Design review of a minibinder against a HigA family antidote protein

The target, a HigA family addiction module antidote protein: MAAMTARHETIKPAHPGEHLREDYIPALKRAGVTLSGLARNLRTSRNNLNLILDARRGVSPEMAVKLAAVFPHTTPEFWANMQSNHDLWLARKTVDTSGITAVAVGQQAV

The starting binder, 69 residues long: SPPLKQFRQFLENAKSEERVLQLIETYLEGGMGKPSELLEVLEDFVEENPQYRDEALQVFREKAAEVAQ

This is the structural model for those sequences.
Amino acid sequence: MAAMTARHETIKPAHPGEHLREDYIPALKRAGVTLSGLARNLRTSRNNLNLILDARRGVSPEMAVKLAAVFPHTTPEFWANMQSNHDLWLARKTVDTSGITAVAVGQQAV
Amino acid sequence: SPPLKQFRQFLENAKSEERVLQLIETYLEGGMGKPSELLEVLEDFVEENPQYRDEALQVFREKAAEVAQ
């Protein structure tokens, strides 16, 4: 019964490196921008860029700011939130919370 | 607008349904255009790619409602 609905709840949020690799890199190659040129523009090494593109390294806040400068129709928050959403999805699947006790915070007044 | 043109290009280049659905969620969560504008782009895309229509529009509706509240 939950096939269609459960599917939306289980859609893996993209890692920002996957988005960059799958969507931006083909467009950059058509525009004649090389991976070396992109790494230079981002003020990072080619190796670091490759690790990000392979989703083996996350996009840091510093890199999110740089990516938004390279792709000005995006924002640092776009890239940083994508990384956070991916990480939270993974953590929800892997972190054991069975021993954690909920705390009822009423309203409390401050 | 450039974000909407990017969205359409990325949808057209998507290699799988999973990528199409990820793009929809990414753009809605990222605020990369008004939901009504993103929907117009998506509707044009699924008209040309009917294999995605049911899933893409369902994911759009559910995520857009989630983002609104």

The site combines charged and nonpolar patches. Binder helix 1 lies against target His19, Asp23, Tyr24 and His73. Helix 2 and the following loop cover target Ile11, Ala14, Phe78 and Met82, with polar links to Lys12, Asp23 and Asn85. Helix 4 meets target Arg7 and Ile11. All structures and outcomes come from computing and comparing predicted interfaces, and none is measured. Each mutant carries binder edits to the working design, the best so far, and is judged against it.

1. In a phrase, the prediction for p.Arg19Ile, p.Tyr27Leu and p.Gln58Lys is far worse. The binder can no longer be placed reliably. Binder Arg19 forms a salt bridge with target Asp23, which isoleucine cannot do, while the other two positions only graze the target. The lost charge pair is a plausible cause, but it is not isolated.

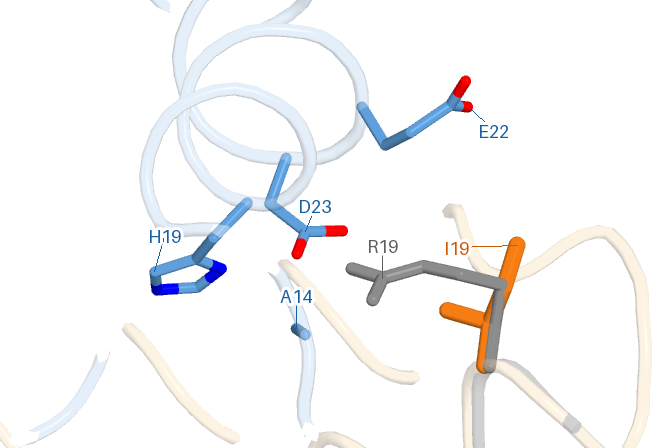
The p.Arg19Ile edit laid onto the earlier pose, with the old side chain gray, the new one orange, and target His19, Glu22 and Asp23 blue. Dashes in these pictures mark polar contacts in a single prediction; the description keeps to bonds found in a majority of the models.

2. With p.Val59Ile, the binder is expected to bind about as strongly. Val59, on helix 4, rests against target Ile11, and the larger isoleucine also reaches target His8. The added contact brings no clear benefit, so valine stays.

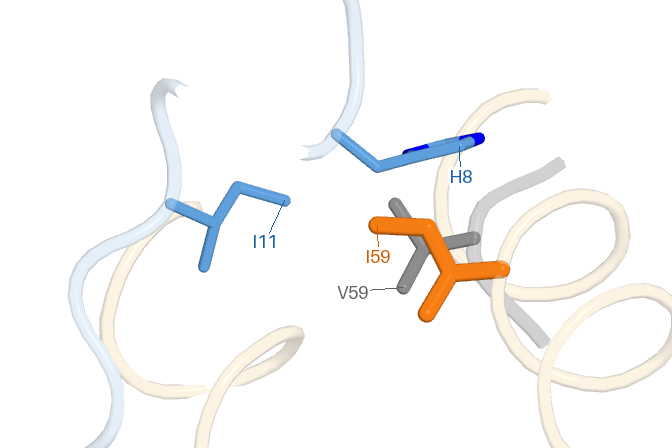
The p.Val59Ile edit beside target His8 and Ile11.

3. Note on p.Pro3Leu, p.Met32Asp and p.Gln58Arg: predicted binding goes down. No dependable complex emerges. Binder Pro3 and Gln58 are peripheral, but loop residue Met32 lies against target Thr74 and Phe78. A short, charged aspartate probably suits that aromatic surface poorly, though the other edits may contribute.

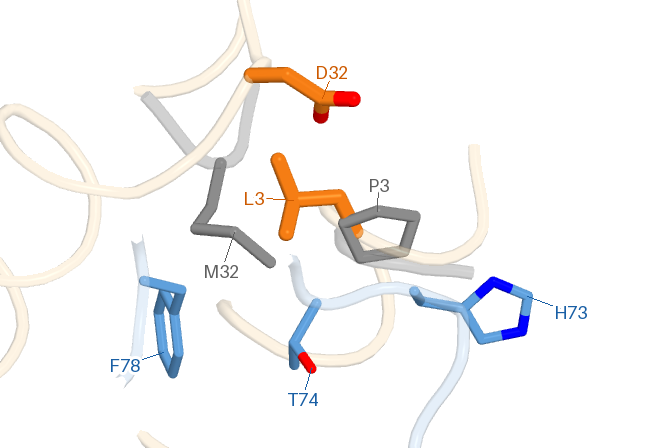
The p.Met32Asp and p.Pro3Leu edits with target His73, Thr74 and Phe78.

4. I would sum up p.Phe10Met, p.Arg19Asp and p.Leu21Asp as far worse in the prediction. The binding mode becomes uncertain. In the earlier pose, binder Asp19 would face its own charge at target Asp23, and Asp21 would replace a nonpolar contact with target Ile11. Binder Phe10 also gives up its ring against target His19, Asp23 and Tyr24. These effects cannot be separated.

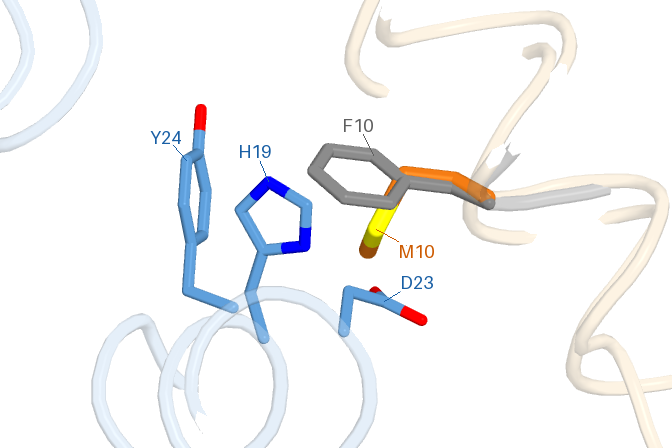
The p.Phe10Met edit laid onto the earlier pose, near target His19, Asp23 and Tyr24.

5. Edited by p.Gln22Ser, p.Glu25Ser and p.Gln58Ile, the binder is predicted to hold on about as well. Binder position 22 loses its hydrogen bond to the target Lys12 backbone and now only brushes Ala14, position 25 leaves target Ile11, and Ile58 finds no lasting partner. Those contacts seem dispensable in this combination. The edits are not kept.

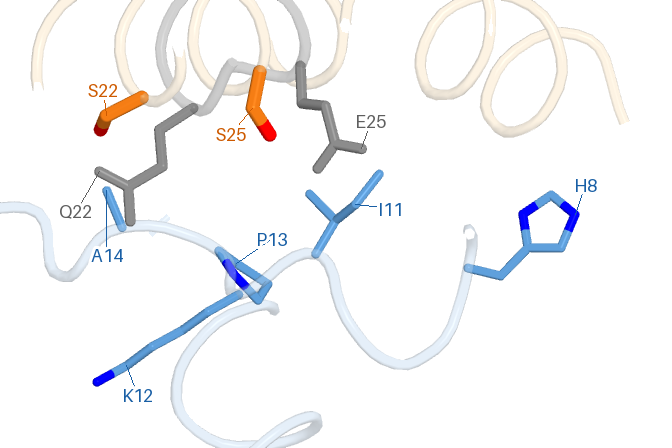
The p.Gln22Ser and p.Glu25Ser edits with target Ile11, Lys12 and Ala14.

6. For p.Glu29Asp, modelled binding goes up. Glu29, on helix 2, hydrogen-bonds to target Asn85, which the shorter aspartate hardly reaches. Elsewhere, binder Glu25, Val59 and Glu62 gain contact with target His8, Arg7 and Ala6, respectively. The shorter side chain may let the whole binder settle differently. This mutant becomes the working design.

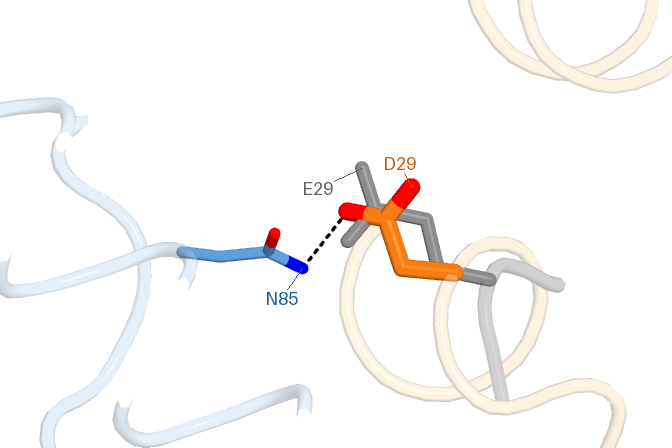
The p.Glu29Asp edit beside target Asn85.

7. In a word, the computed verdict on p.Leu23Met is worse. Leu23, on helix 2, only skims target His19 and Asp23, yet with methionine the binder has no trustworthy placement. Such light contacts do not explain the loss.

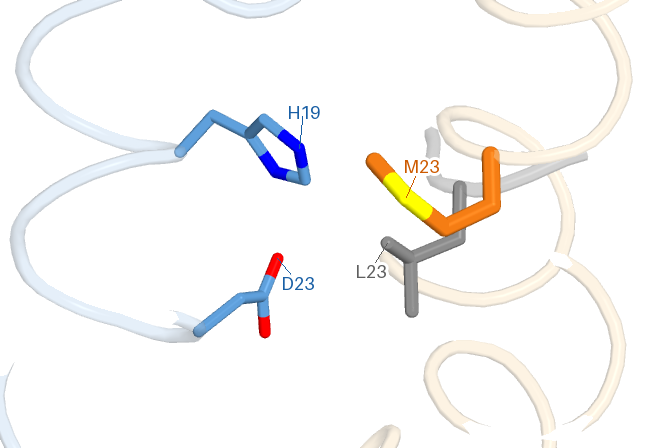
The p.Leu23Met edit near target His19 and Asp23.

8. With p.Thr26Asp, the binder is expected to bind far less strongly. Thr26, on helix 2, sits against target Phe78 and Met82, and the mutant yields no convincing complex. The likely reason is the cost of stripping water from a carboxylate to bury it against nonpolar side chains.

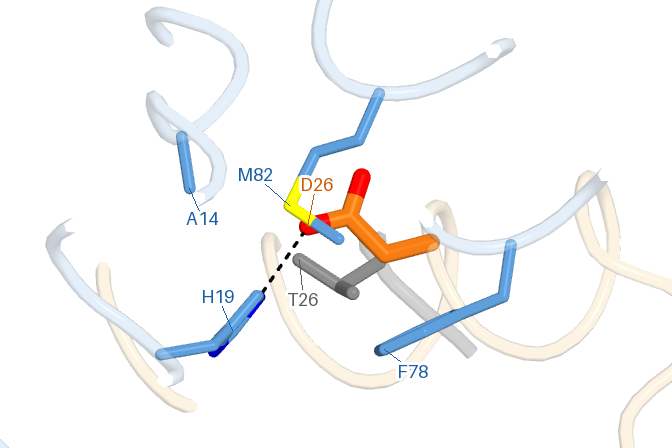
The p.Thr26Asp edit with target Ala14, His19, Phe78 and Met82.

9. Note on p.Gln22Phe, p.Glu55Lys and p.Glu66Gln: predicted binding falls steeply. The pose is unresolved. Binder Lys55 would turn a salt bridge with target Arg7 into repulsion, Phe22 has no side-chain group to hydrogen-bond with the target Lys12 backbone, and Gln66 takes the charge off a partner of target His8. Any of these could matter.

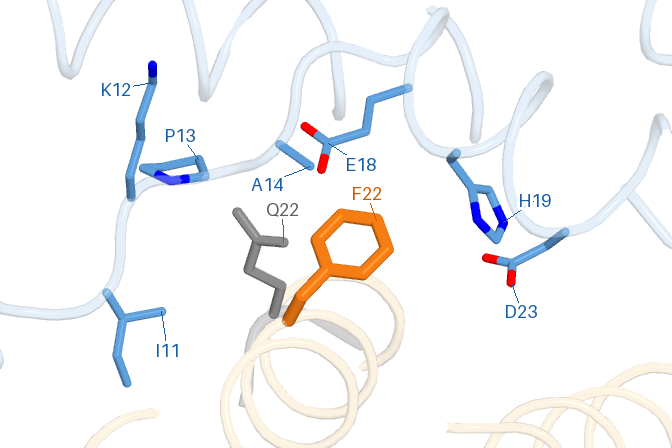
The p.Gln22Phe edit among target Ile11, Lys12, Pro13 and Ala14.

10. My word for the modelled effect of p.Phe10Ala, p.Val59Leu and p.Lys63Gln is worse. In the working design, binder Phe10 covers target His19, Asp23 and Tyr24, Val59 fits against Arg7, His8 and Ile11, and Lys63 leans on His8. Both regions change at once, and without a reliable structure the cause stays open.

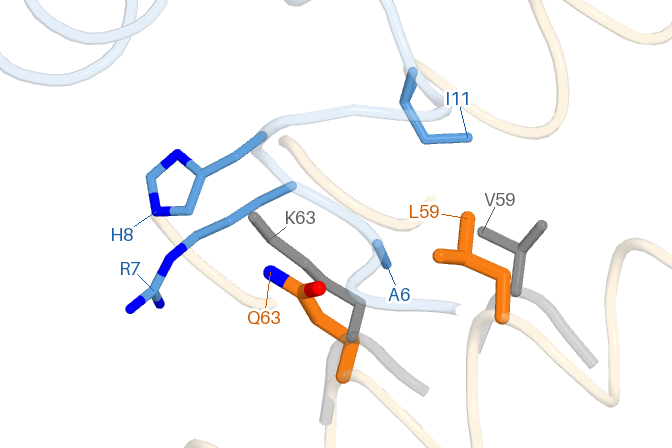
The p.Val59Leu and p.Lys63Gln edits with target Arg7, His8 and Ile11.

11. Given p.Glu55Asp, the binder is predicted to bind more strongly. The shorter acid on helix 4 no longer lies along target Arg7 but keeps the salt bridge, and binder Glu62 gains a hydrogen bond to the target His8 backbone. Keeping the charge on a shorter arm may seat this helix better. The edit is carried forward.

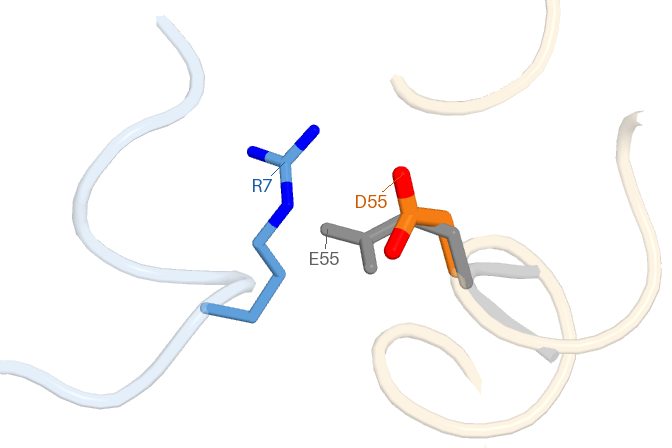
The p.Glu55Asp edit beside target Arg7.

12. For p.Phe10Asp, p.Leu23Met and p.Thr26Ala, computed binding rises sharply. Binder Ala26 keeps the contact with target Phe78 and Met82, and Met23 now rests on target His19. Binder Tyr27 reaches target Phe78, while the backbones of Asp29 and Gly30 hydrogen-bond to target Asn81 and Thr75. This suggests that a smaller residue at 26 lets helix 2 approach more closely, but no single edit can be credited, and Met23 alone scores worse in mutant 7. There are apparent costs too: binder Asp10 still meets target His19 but sits near the like charge of Asp23, Gln6 loses its hydrogen bond to target Tyr24, and Lys63 eases off target His8. All three edits join the working design.

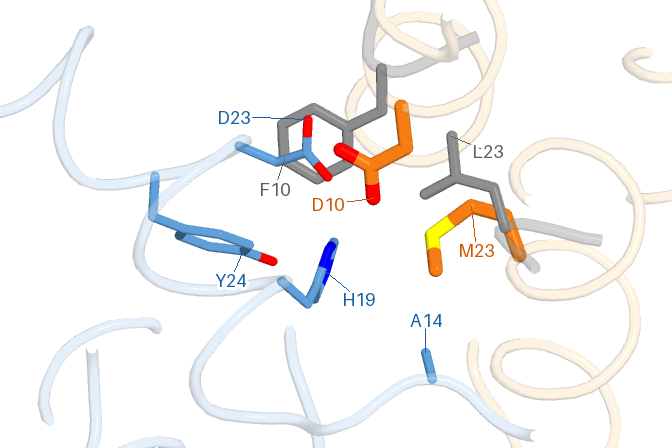
The p.Phe10Asp and p.Leu23Met edits with target His19, Asp23 and Tyr24.

13. Summed up briefly, p.Gln22Asn is predicted to be far worse. Asparagine keeps the bond to the target Lys12 backbone and the contact with Pro13, but loses Ala14. Binder Ala26, Gln58 and Glu62 also part from target Met82, Arg7 and Ala6. Holding that bond with a shorter side chain may pull the binder out of position, whereas the serine tolerated in mutant 5, in an earlier background, simply lets it go.

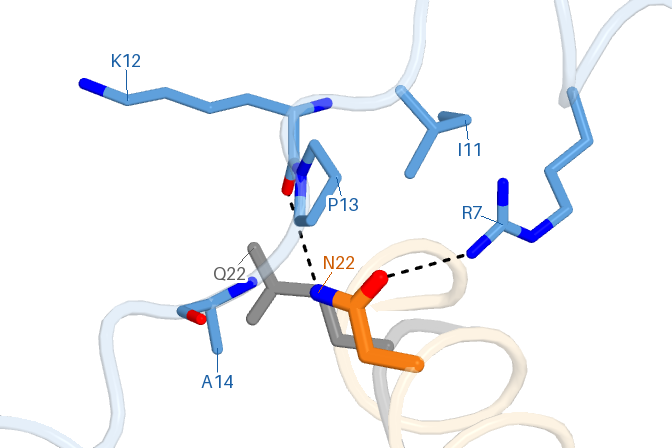
The p.Gln22Asn edit with target Lys12, Pro13 and Ala14.

14. With p.Lys63Arg, the binder is expected to bind much less strongly. Lysine lightly touches target His8, and arginine instead grazes target Asn85. Binder Gln58 and Val59 lose contact with target Arg7, and Glu62 loses its bond to that residue's backbone. The damage seems indirect, through a disturbed helix 4.

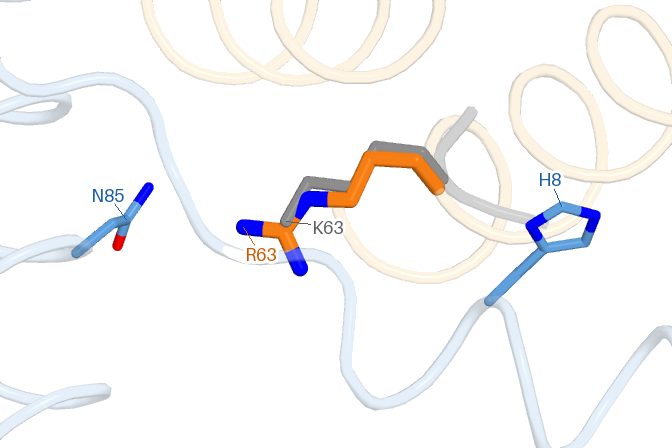
The p.Lys63Arg edit with target His8 and Asn85.

15. Note on p.Glu17Lys, p.Asp29Asn and p.Glu62Gln: modelled binding drops a long way. Binder position 17 loses its salt bridge to target Arg7, and position 29 keeps its backbone bond to target Asn81 but loses the bond it has regained with Asn85. Binder Glu62 nestles against target Ala6, Arg7 and His8 with a network of hydrogen bonds, whereas Gln62 makes no stable contact. Each lost acid could contribute.

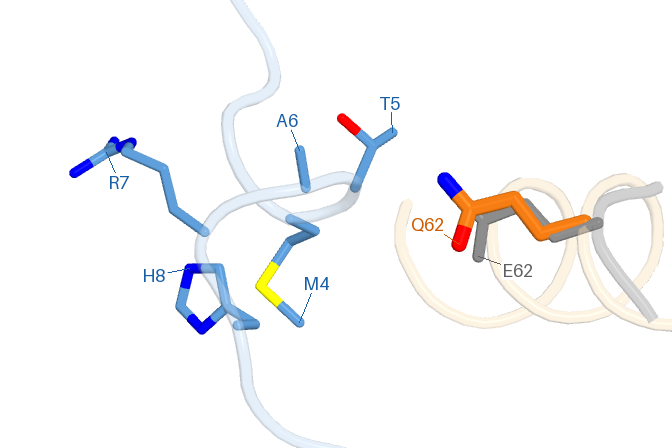
The p.Glu62Gln edit beside target Ala6, Arg7 and His8.

16. In a word, the prediction for p.Glu62Arg is worse. Arginine still touches target His8, but the hydrogen bonds vanish, and binder Gln58, Val59 and Glu66 lose contacts with target Arg7 or His8. A carboxylate can accept hydrogen bonds from backbone amides and arginine cannot, which probably explains the preference.

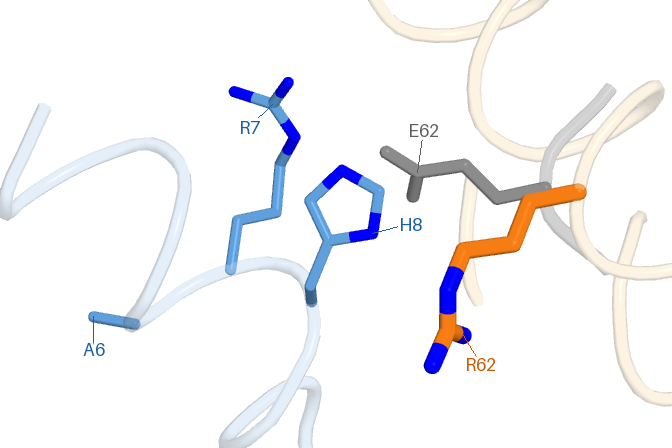
The p.Glu62Arg edit beside target Ala6, Arg7 and His8.

17. Edited by p.Arg19Glu, p.Gly30Glu and p.Glu62Arg, the binder is predicted to bind far more weakly. No credible pose remains. The drop exceeds that of p.Glu62Arg alone, so the other edits probably add harm: binder Glu19 would repel target Asp23, and a side chain at 30 could crowd the backbone bond to target Thr75.

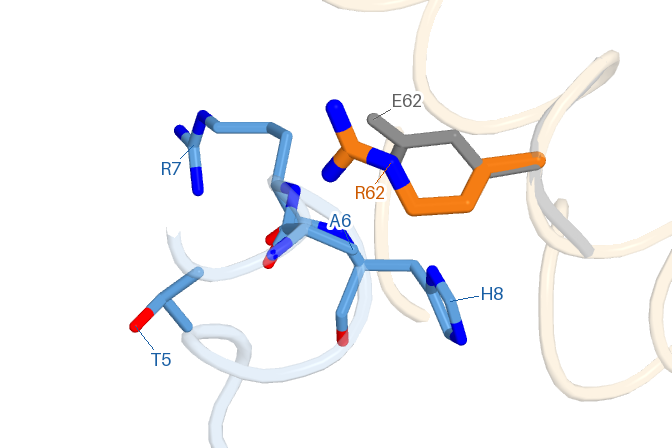
The p.Glu62Arg edit laid onto the earlier pose, near target Thr5, Ala6, Arg7 and His8.

18. For p.Asn13Leu, computed binding goes down. Asn13, on helix 1, scarcely meets target Asp23, while leucine presses against it. Covering a carboxylate with a nonpolar group may cost more in lost hydration than the contact returns.

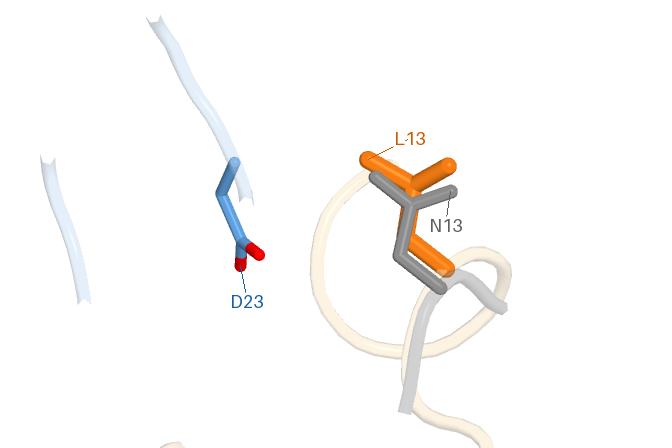
The p.Asn13Leu edit beside target Asp23.

The best design overall is mutant 12, predicted to be far better than the start and modelled with a confident interface. It carries p.Phe10Asp, p.Leu23Met, p.Thr26Ala, p.Glu29Asp and p.Glu55Asp.

Its sequence: SPPLKQFRQDLENAKSEERVLQMIEAYLDGGMGKPSELLEVLEDFVEENPQYRDDALQVFREKAAEVAQ

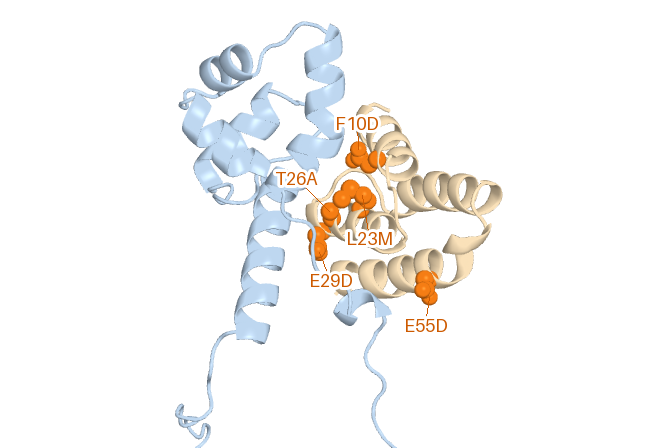
The whole final complex, with the target pale blue, the binder pale orange and the side chains that differ from the start as orange spheres.

The predictions favor a binder whose helix 2 lies close to target Phe78 and Met82, with a small, uncharged residue at binder position 26, Tyr27 and Met32 alongside, and Asp29 and Gly30 offering backbone hydrogen bonds. Binder Gln22 suits the target loop from Lys12 to Ala14. A positive residue at 19 facing target Asp23 and a nonpolar one at 21 facing target Ile11 also appear useful, though that evidence comes from combined edits. Binder Asp10 and Met23 are supported only together with Ala26.

Around target Arg7 and His8, the predictions favor acids on the binder, most clearly a short Asp55 and a hydrogen-bonding Glu62, with Glu17 and Glu66 in support and valine or isoleucine at 59. They disfavor aspartate at 26, reversed charges at the salt bridges, arginine at 62 and leucine at 13. Even conservative edits need checking, since asparagine at 22 and arginine at 63 each bring a large predicted loss.